# Substitutions in a minibinder against an EfeO-type cupredoxin-like protein

The target is an EfeO-type cupredoxin-like domain-containing protein from Euzebya, and the sequence used may represent a single domain. Its site consists mostly of loops, bordered by a short helical segment and by arginines on neighbouring strands.

Target sequence: MWVLLAVTVSACAPTGDPAAPSTVAADGPPADTLAVGLTDFAIATSADRVVDGTVTLEVTNAGATAHDLRIAGDRADLRTDVLPPGGTTTITVTTAGEDALTLRCTLPGHRRQGMETSLSVTTEPPP

Starting binder sequence, 75 residues: QETYKGKYKDFDPANPMYAIFNVPKDGKEVKAFAPADMVAKAAEGSDDDDDVYEVTVTFNKDGTAKAEALRFIPN

The predicted pose of the binder on its target:
Amino acid sequence: MWVLLAVTVSACAPTGDPAAPSTVAADGPPADTLAVGLTDFAIATSADRVVDGTVTLEVTNAGATAHDLRIAGDRADLRTDVLPPGGTTTITVTTAGEDALTLRCTLPGHRRQGMETSLSVTTEPPP
Amino acid sequence: QETYKGKYKDFDPANPMYAIFNVPKDGKEVKAFAPADMVAKAAEGSDDDDDVYEVTVTFNKDGTAKAEALRFIPN
């Protein structure tokens, strides 16, 4: 659901839908569990801030093409397997000592089509 | 098996775990199909969707090709 919510905000309306999840995702408290949706061609997240420590990413490919996810920071550099449409995976990321993480798809051209986003890392406690 | 310089086109919407590369054969573009995991590994050094690859293929009777190996060619 979270992935579809971010996709619908991007696909159906400008990013300014009034009750859109982007308001919650943009200003919500830092997450220790993050839903990540991969579409053709965007990356949607359930929050834009994550805790400083350890974060669980629940990744779903909601697109019609293959996608993967690379998570990179100053120290972190992780990749999922390539996911088929509808595929899911869970990955645990150590965020301690990171200021930010970059999320992107590594398949050719997908980053330039829109599959790159960032997360900030914060010491503010999760809700 | 034959090796060509080919360019990535996109993933095949009918077979989404396969990507399409265009390879030139006898003055014509032939579609070569590559598994997504092969593409992901070959693209580790590539940042651009217009990058060129060496594509090693076996040709099918229907006029398409199967990619057996990919190698990213840095520009």

All structures and binding outcomes described here are computed predictions, not measurements.

In the starting model, binder Y8 and V39 rest against target P108, and binder F11 lies against target T65, A66, L107 and H110. Binder P16 forms a backbone hydrogen bond with target A66, while binder M17 covers target V82 and P84. Binder E44 and D49 form salt bridges with target R79 and R112, respectively.

Each mutant is made from the current lead, the best design so far, and compared with it. All substitutions are in the binder.

## 1. M17I and V39W

The mutant combining M17I and V39W scores below the starting design, which remains the lead. Originally, loop residue M17 contacts target V82 and P84, and helical V39 contacts target P108. The mutant cannot be placed reliably on the target. Branched isoleucine may fit less well than flexible methionine, or tryptophan may be too bulky, but the effects cannot be separated.

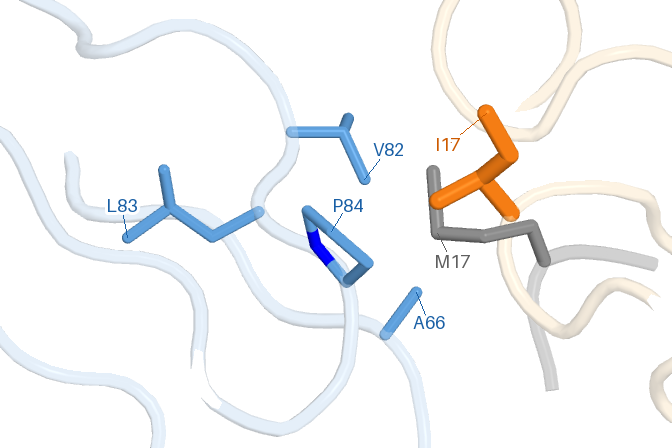
M17I is shown near target A66, V82, L83 and P84, with the old side chain in gray, the new one in orange and target residues in blue. These views use one predicted model apiece and draw its polar contacts as dashes; some don't hold up in repeat predictions, and the text doesn't count them.

## 2. F11E and A19I

With F11E and A19I, predicted binding is greatly improved, and this mutant becomes the current lead. Like the phenylalanine it replaces, loop residue E11 lies against target T65 and H110. It exchanges contact with target A66 and L107 for contact with F41 and adds a hydrogen bond to H110, which a phenyl ring cannot offer.

On strand 2, I19 grazes target L107, whereas alanine had no persistent contact. Binder V39 also gains packing against target L107, and binder E44 against target R79. The new hydrogen bond is a plausible source of the gain, although this pair alone cannot establish that.

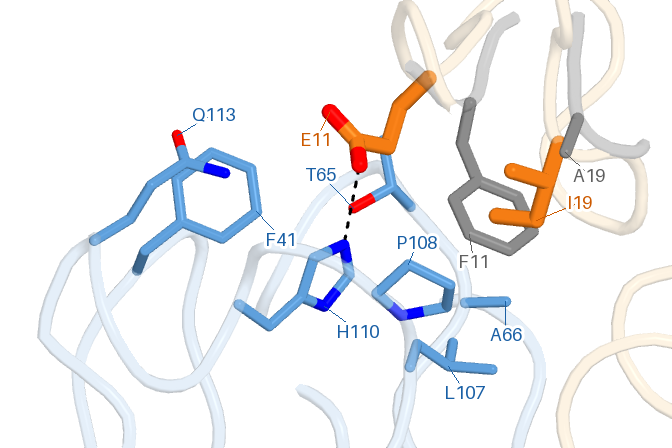
F11E and A19I are shown with target residues including F41, T65, L107 and H110.

## 3. E11F

The reversion E11F makes the modelled interaction much weaker and is discarded. Phenylalanine keeps the contact with target T65 but loses those with F41 and H110, including the hydrogen bond. New contacts from binder A40 to target R79 and binder D47 to target R111 do not compensate. Because I19 is retained, this mutant isolates position 11 and shows that glutamate matters greatly in this background.

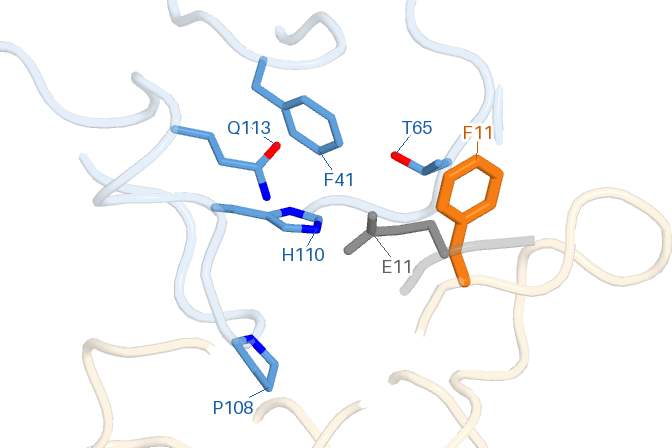
E11F is shown beside target F41, T65, P108, H110 and Q113.

## 4. Y8I and M17G

Together, Y8I and M17G score far below the current lead. In the lead, Y8 on strand 1 rests on target P108, and M17 covers target V82 and P84. The mutant has no dependable binding pose. Removing both an aromatic ring and a long nonpolar side chain probably costs hydrophobic packing, though the share of each is unknown.

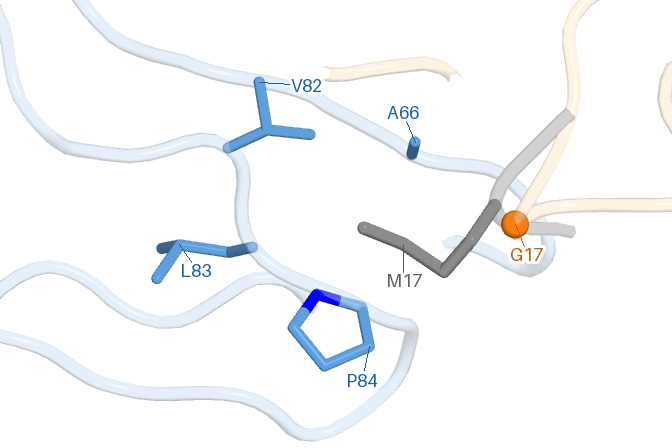
M17G is shown near target A66, V82, L83 and P84, with the mutant superimposed on the lead's pose.

## 5. D37A and A43T

The helix substitutions D37A and A43T leave predicted binding essentially unchanged, and neither is carried forward. Position 37 only brushes target V82 with either side chain. T43 replaces a marginal contact with target T106 by hydrogen bonds to target R79.

Elsewhere, binder A40, D47 and D49 gain contacts with target R79, R70 and R111, respectively, while binder E44 loses its packing against R79. Added polar contacts need not bring a net gain, perhaps because these groups must give up interactions with water.

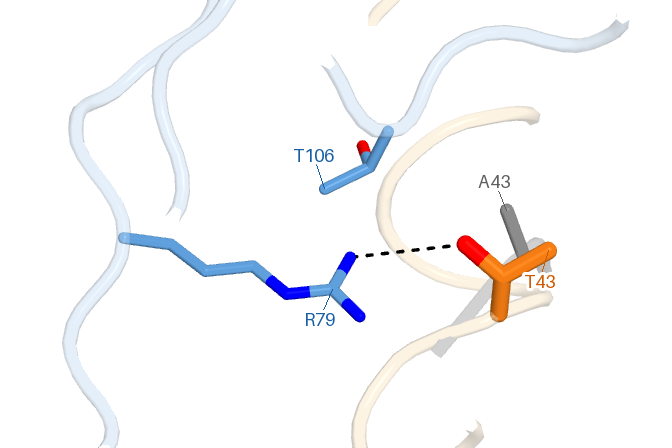
A43T is shown with target R79 and T106.

## 6. E11I and N15D

The E11I and N15D mutant is far inferior by the score. Isoleucine retains only the contact with target T65, losing F41 and H110, and loop position 15 has no stable contact before or after. Binder P16 also loses its backbone bond to target A66, and binder V39 parts from target L107. The resemblance to E11F points to the missing glutamate, although N15D may contribute.

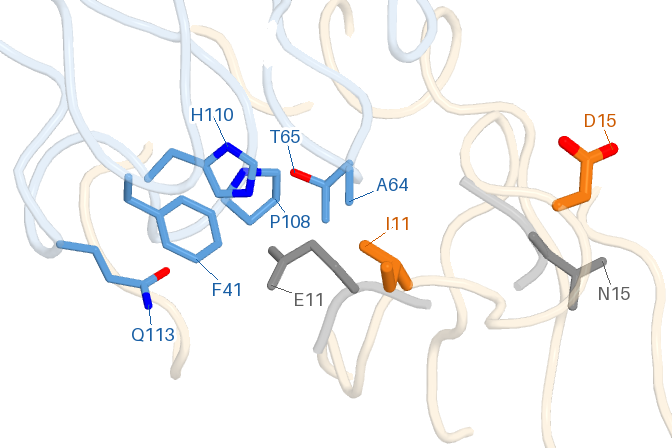
E11I and N15D are shown with target residues including F41, A64, T65 and H110.

## 7. A36Y and D49W

Introducing A36Y and D49W sharply reduces predicted binding. In the lead, helical A36 lightly touches target A66, V82 and L107, and loop residue D49 just reaches target R112. No reliable complex emerges for the mutant. Tyrosine may crowd a space suited to alanine, and tryptophan removes a negative charge near arginines, so either could be responsible.

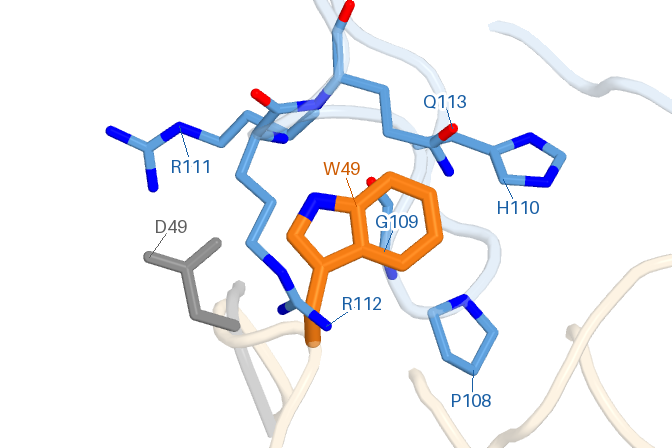
D49W is shown against target P108 through Q113, with the mutant overlaid on the lead's pose.

## 8. Y8E

With Y8E alone, the modelled interaction gets much weaker. Tyrosine lies against target P108, whereas glutamate finds no lasting partner. Binder K9 now contacts that proline, and binder E44 and S46 gain backbone hydrogen bonds with target R79 and R104, without offsetting the loss. Aromatic faces pack well on proline rings, a role for which a carboxylate appears poorly suited.

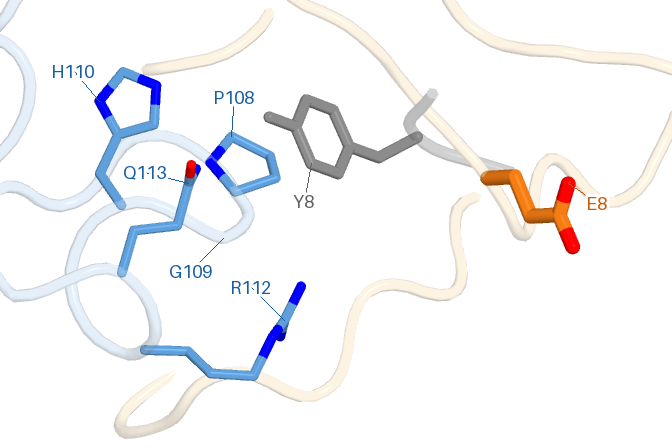
Y8E is shown near target P108, G109, H110, R112 and Q113.

## 9. D51Y

The D51Y mutant scores far below the current lead. Neither residue at this loop position contacts the target consistently, and the only gain is a backbone hydrogen bond between binder S46 and target R104. The contacts do not explain the result, although the acidic loop's charge or shape may matter.

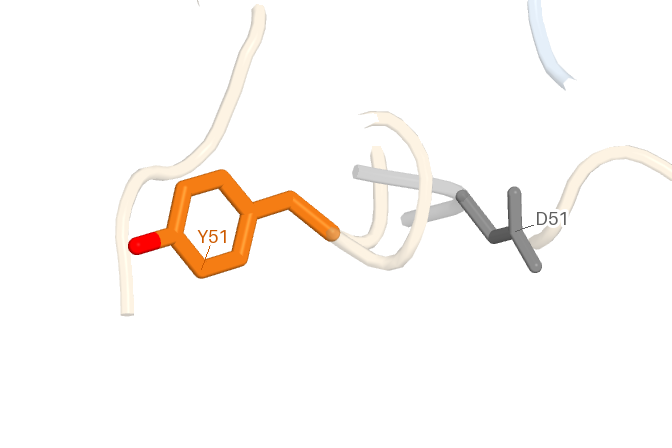
D51Y is shown with the lead overlaid on the mutant's pose and no target residue near enough to draw.

## 10. E11R and I19E

When E11R is paired with I19E, predicted binding is greatly reduced. The lead's E11 hydrogen-bonds to target H110 and its I19 brushes target L107, but the mutant's placement is too uncertain to assign contacts. Arginine reverses the charge at position 11, while glutamate at 19 puts a charge near a nonpolar leucine. Both are plausible liabilities.

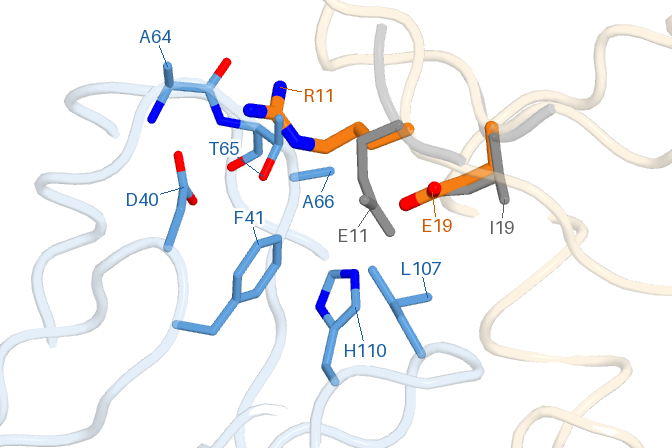
E11R and I19E are superimposed on the lead's pose, near target residues including D40, F41, T65, L107 and H110.

## 11. A43G

A43G gives a mutant that is markedly inferior by the score. Alanine makes only glancing contact with target T106, yet the glycine mutant lacks a well-defined pose. Since threonine is tolerated here in mutant 5, alanine itself seems dispensable, and the likelier explanation is that flexible glycine destabilizes the binder's helix.

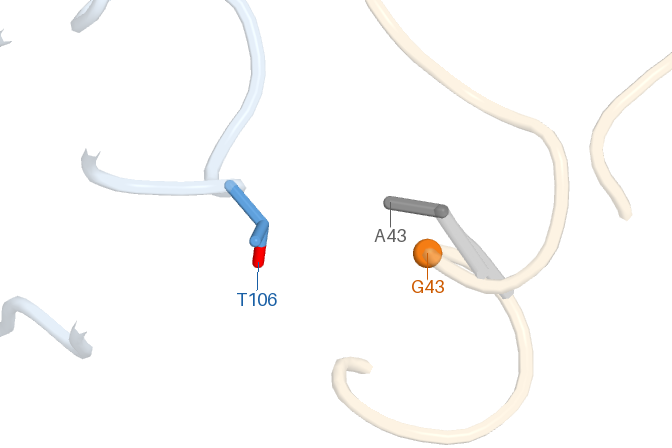
A43G is shown beside target T106, with the mutant placed on the lead's pose.

## 12. V23I

V23I improves predicted binding and joins F11E and A19I in the current lead. Neither valine nor isoleucine at this strand 2 position holds a contact with the target, so direct contacts do not account for the gain. The slightly larger side chain may adjust packing within the binder.

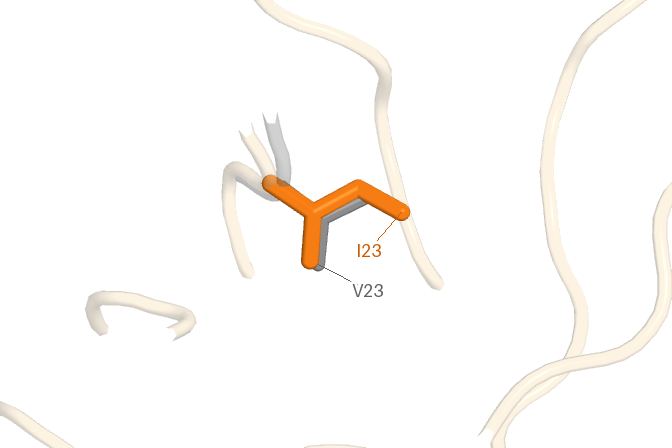
V23I is shown with no target residue close enough to include.

## 13. I19V and D49A

The modelled interaction gets weaker with I19V and D49A, and neither is kept. In the model of the current lead, D49 lies against target G109 and R112, hydrogen-bonds to their backbone and forms a salt bridge with R112. Alanine retains only a faint contact with G109, and the shorter V19 no longer reaches target L107.

Binder D51 also loses a salt bridge to target R112, and binder Y53 leaves target P108, while binder A40, A43 and D47 gain contacts. Loss of the D49 carboxylate is the more evident explanation, but it is not tested alone.

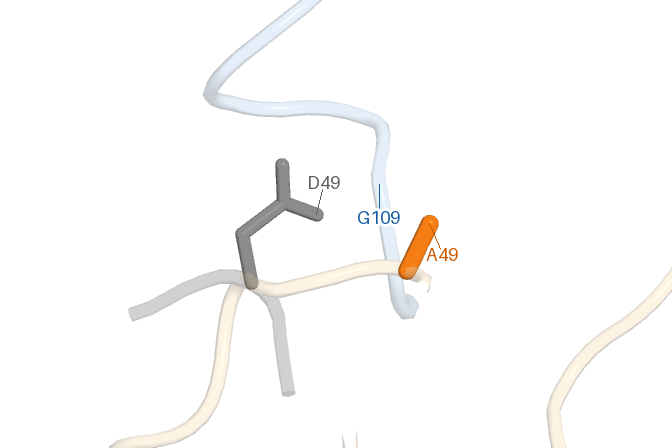
D49A is shown near target G109, with the lead superimposed on the mutant's pose.

## 14. F59L

The F59L mutant scores below the current lead. This strand 4 position has no persistent target contact with either residue. Nevertheless, binder D51 and Y53 lose their contacts with target R112 and P108, while binder A43 and D47 gain contacts with target P108 and R111. The smaller side chain may act indirectly through the binder's fold.

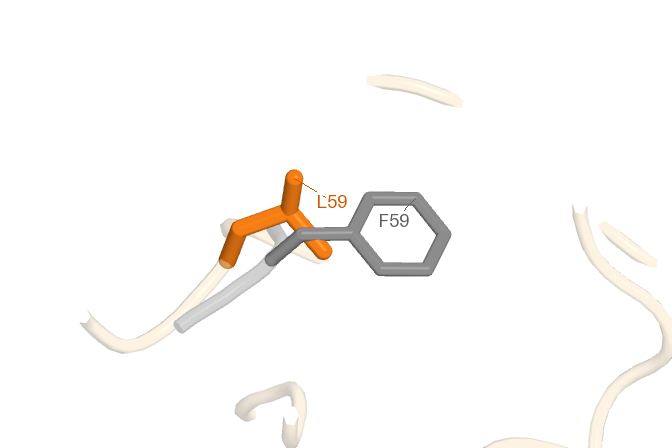
F59L is shown without target residues, as none lies nearby.

## 15. M17V

M17V makes the modelled interaction far weaker. Methionine spans target V82 and P84, whereas the valine mutant cannot be positioned with confidence. This single substitution isolates position 17 and agrees with the paired mutants carrying isoleucine or glycine. The patch appears to need methionine's reach and flexibility as well as its nonpolar character.

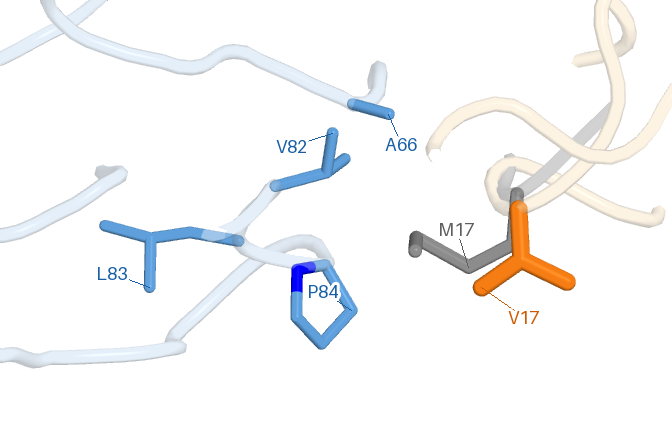
M17V is shown with target A66, V82, L83 and P84.

## 16. Y8H

Predicted binding is reduced by Y8H. In the current lead, tyrosine contacts target P108 and G109 and hydrogen-bonds to Q113, while histidine keeps only P108. Binder D51 and Y53 again lose their contacts, although binder A40, D47 and D48 gain polar contacts with target arginines. The smaller ring seems to preserve part of tyrosine's role, consistent with the larger penalty for glutamate in an earlier lead.

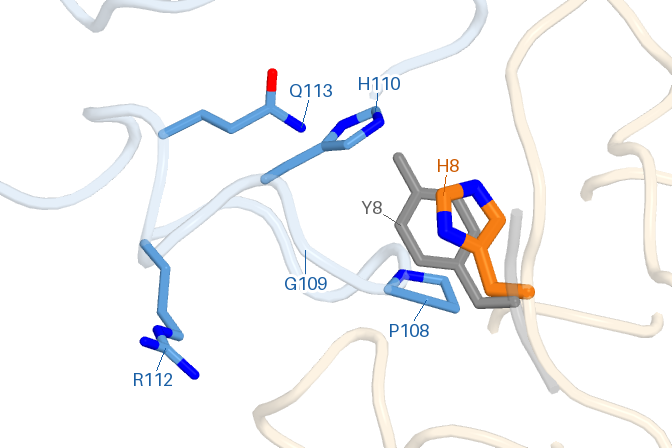
Y8H is shown beside target P108, G109, H110, R112 and Q113.

## 17. D48N and L70M

The mutant carrying D48N and L70M is superior by the score and becomes the current lead. Loop residue D48 forms a salt bridge with target R104 and lies against target R111, whereas neutral asparagine only skims R111. Binder position 70, on strand 5, has no stable target contact in either form. These contacts do not explain the improvement, and neither substitution can be credited alone.

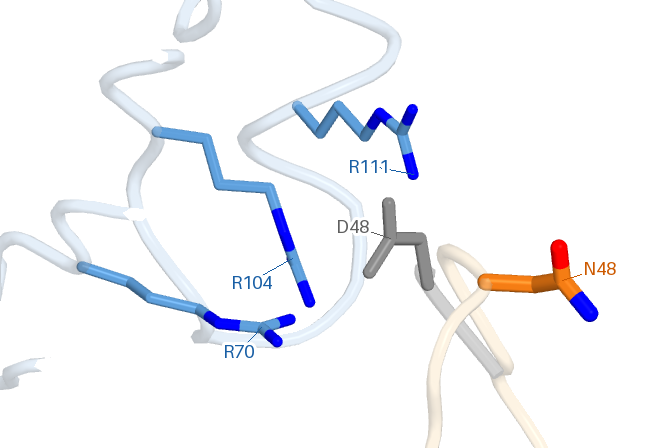
D48N is shown with target R70, R104 and R111.

## The final design and what the target favors

Mutant 17 is the best design overall. It carries F11E, A19I, V23I, D48N and L70M, scores far above the starting design and has a confidently predicted interface.

Final binder sequence: QETYKGKYKDEDPANPMYIIFNIPKDGKEVKAFAPADMVAKAAEGSDNDDDVYEVTVTFNKDGTAKAEAMRFIPN

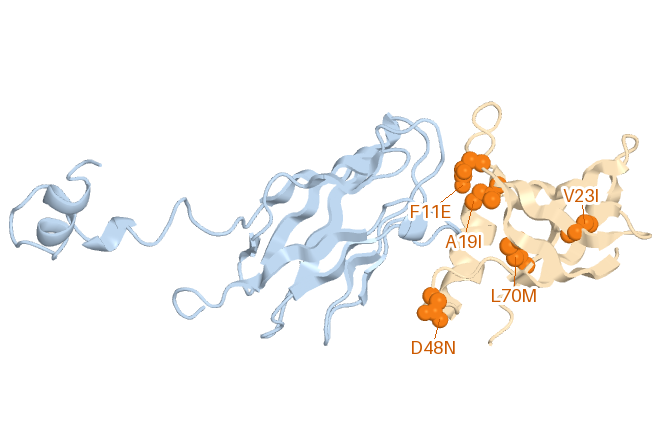
The final complex is shown with the target in pale blue, the binder in pale orange and side chains that differ from the start as orange spheres.

The predictions most clearly favor glutamate at binder position 11, hydrogen-bonded to target H110 beside F41 and T65; tyrosine at 8, covering target P108 and G109 and reaching Q113; and a long, flexible methionine at 17, across target V82 and P84. Single substitutions support each of these preferences.

Around them, the model places binder P16 in a backbone bond with target A66, and binder I19, V39 and Y53 on the nonpolar patch formed by target L107 and P108. Binder E44 lies against target R79, and the aspartates at binder positions 49 and 51 pair with target R112. Not every salt bridge is needed, as the final design does without the one from position 48. Away from the interface, isoleucine is favored over valine at 23, and phenylalanine over leucine at 59.

The predictions disfavor nonpolar residues at 11, shorter or branched residues at 17, glutamate or histidine at 8, glycine at helical position 43 and tyrosine at 51. Evidence from paired substitutions alone also argues against arginine at 11, a charge at 19, bulky aromatics at 36 or 39, and loss of the carboxylate at 49.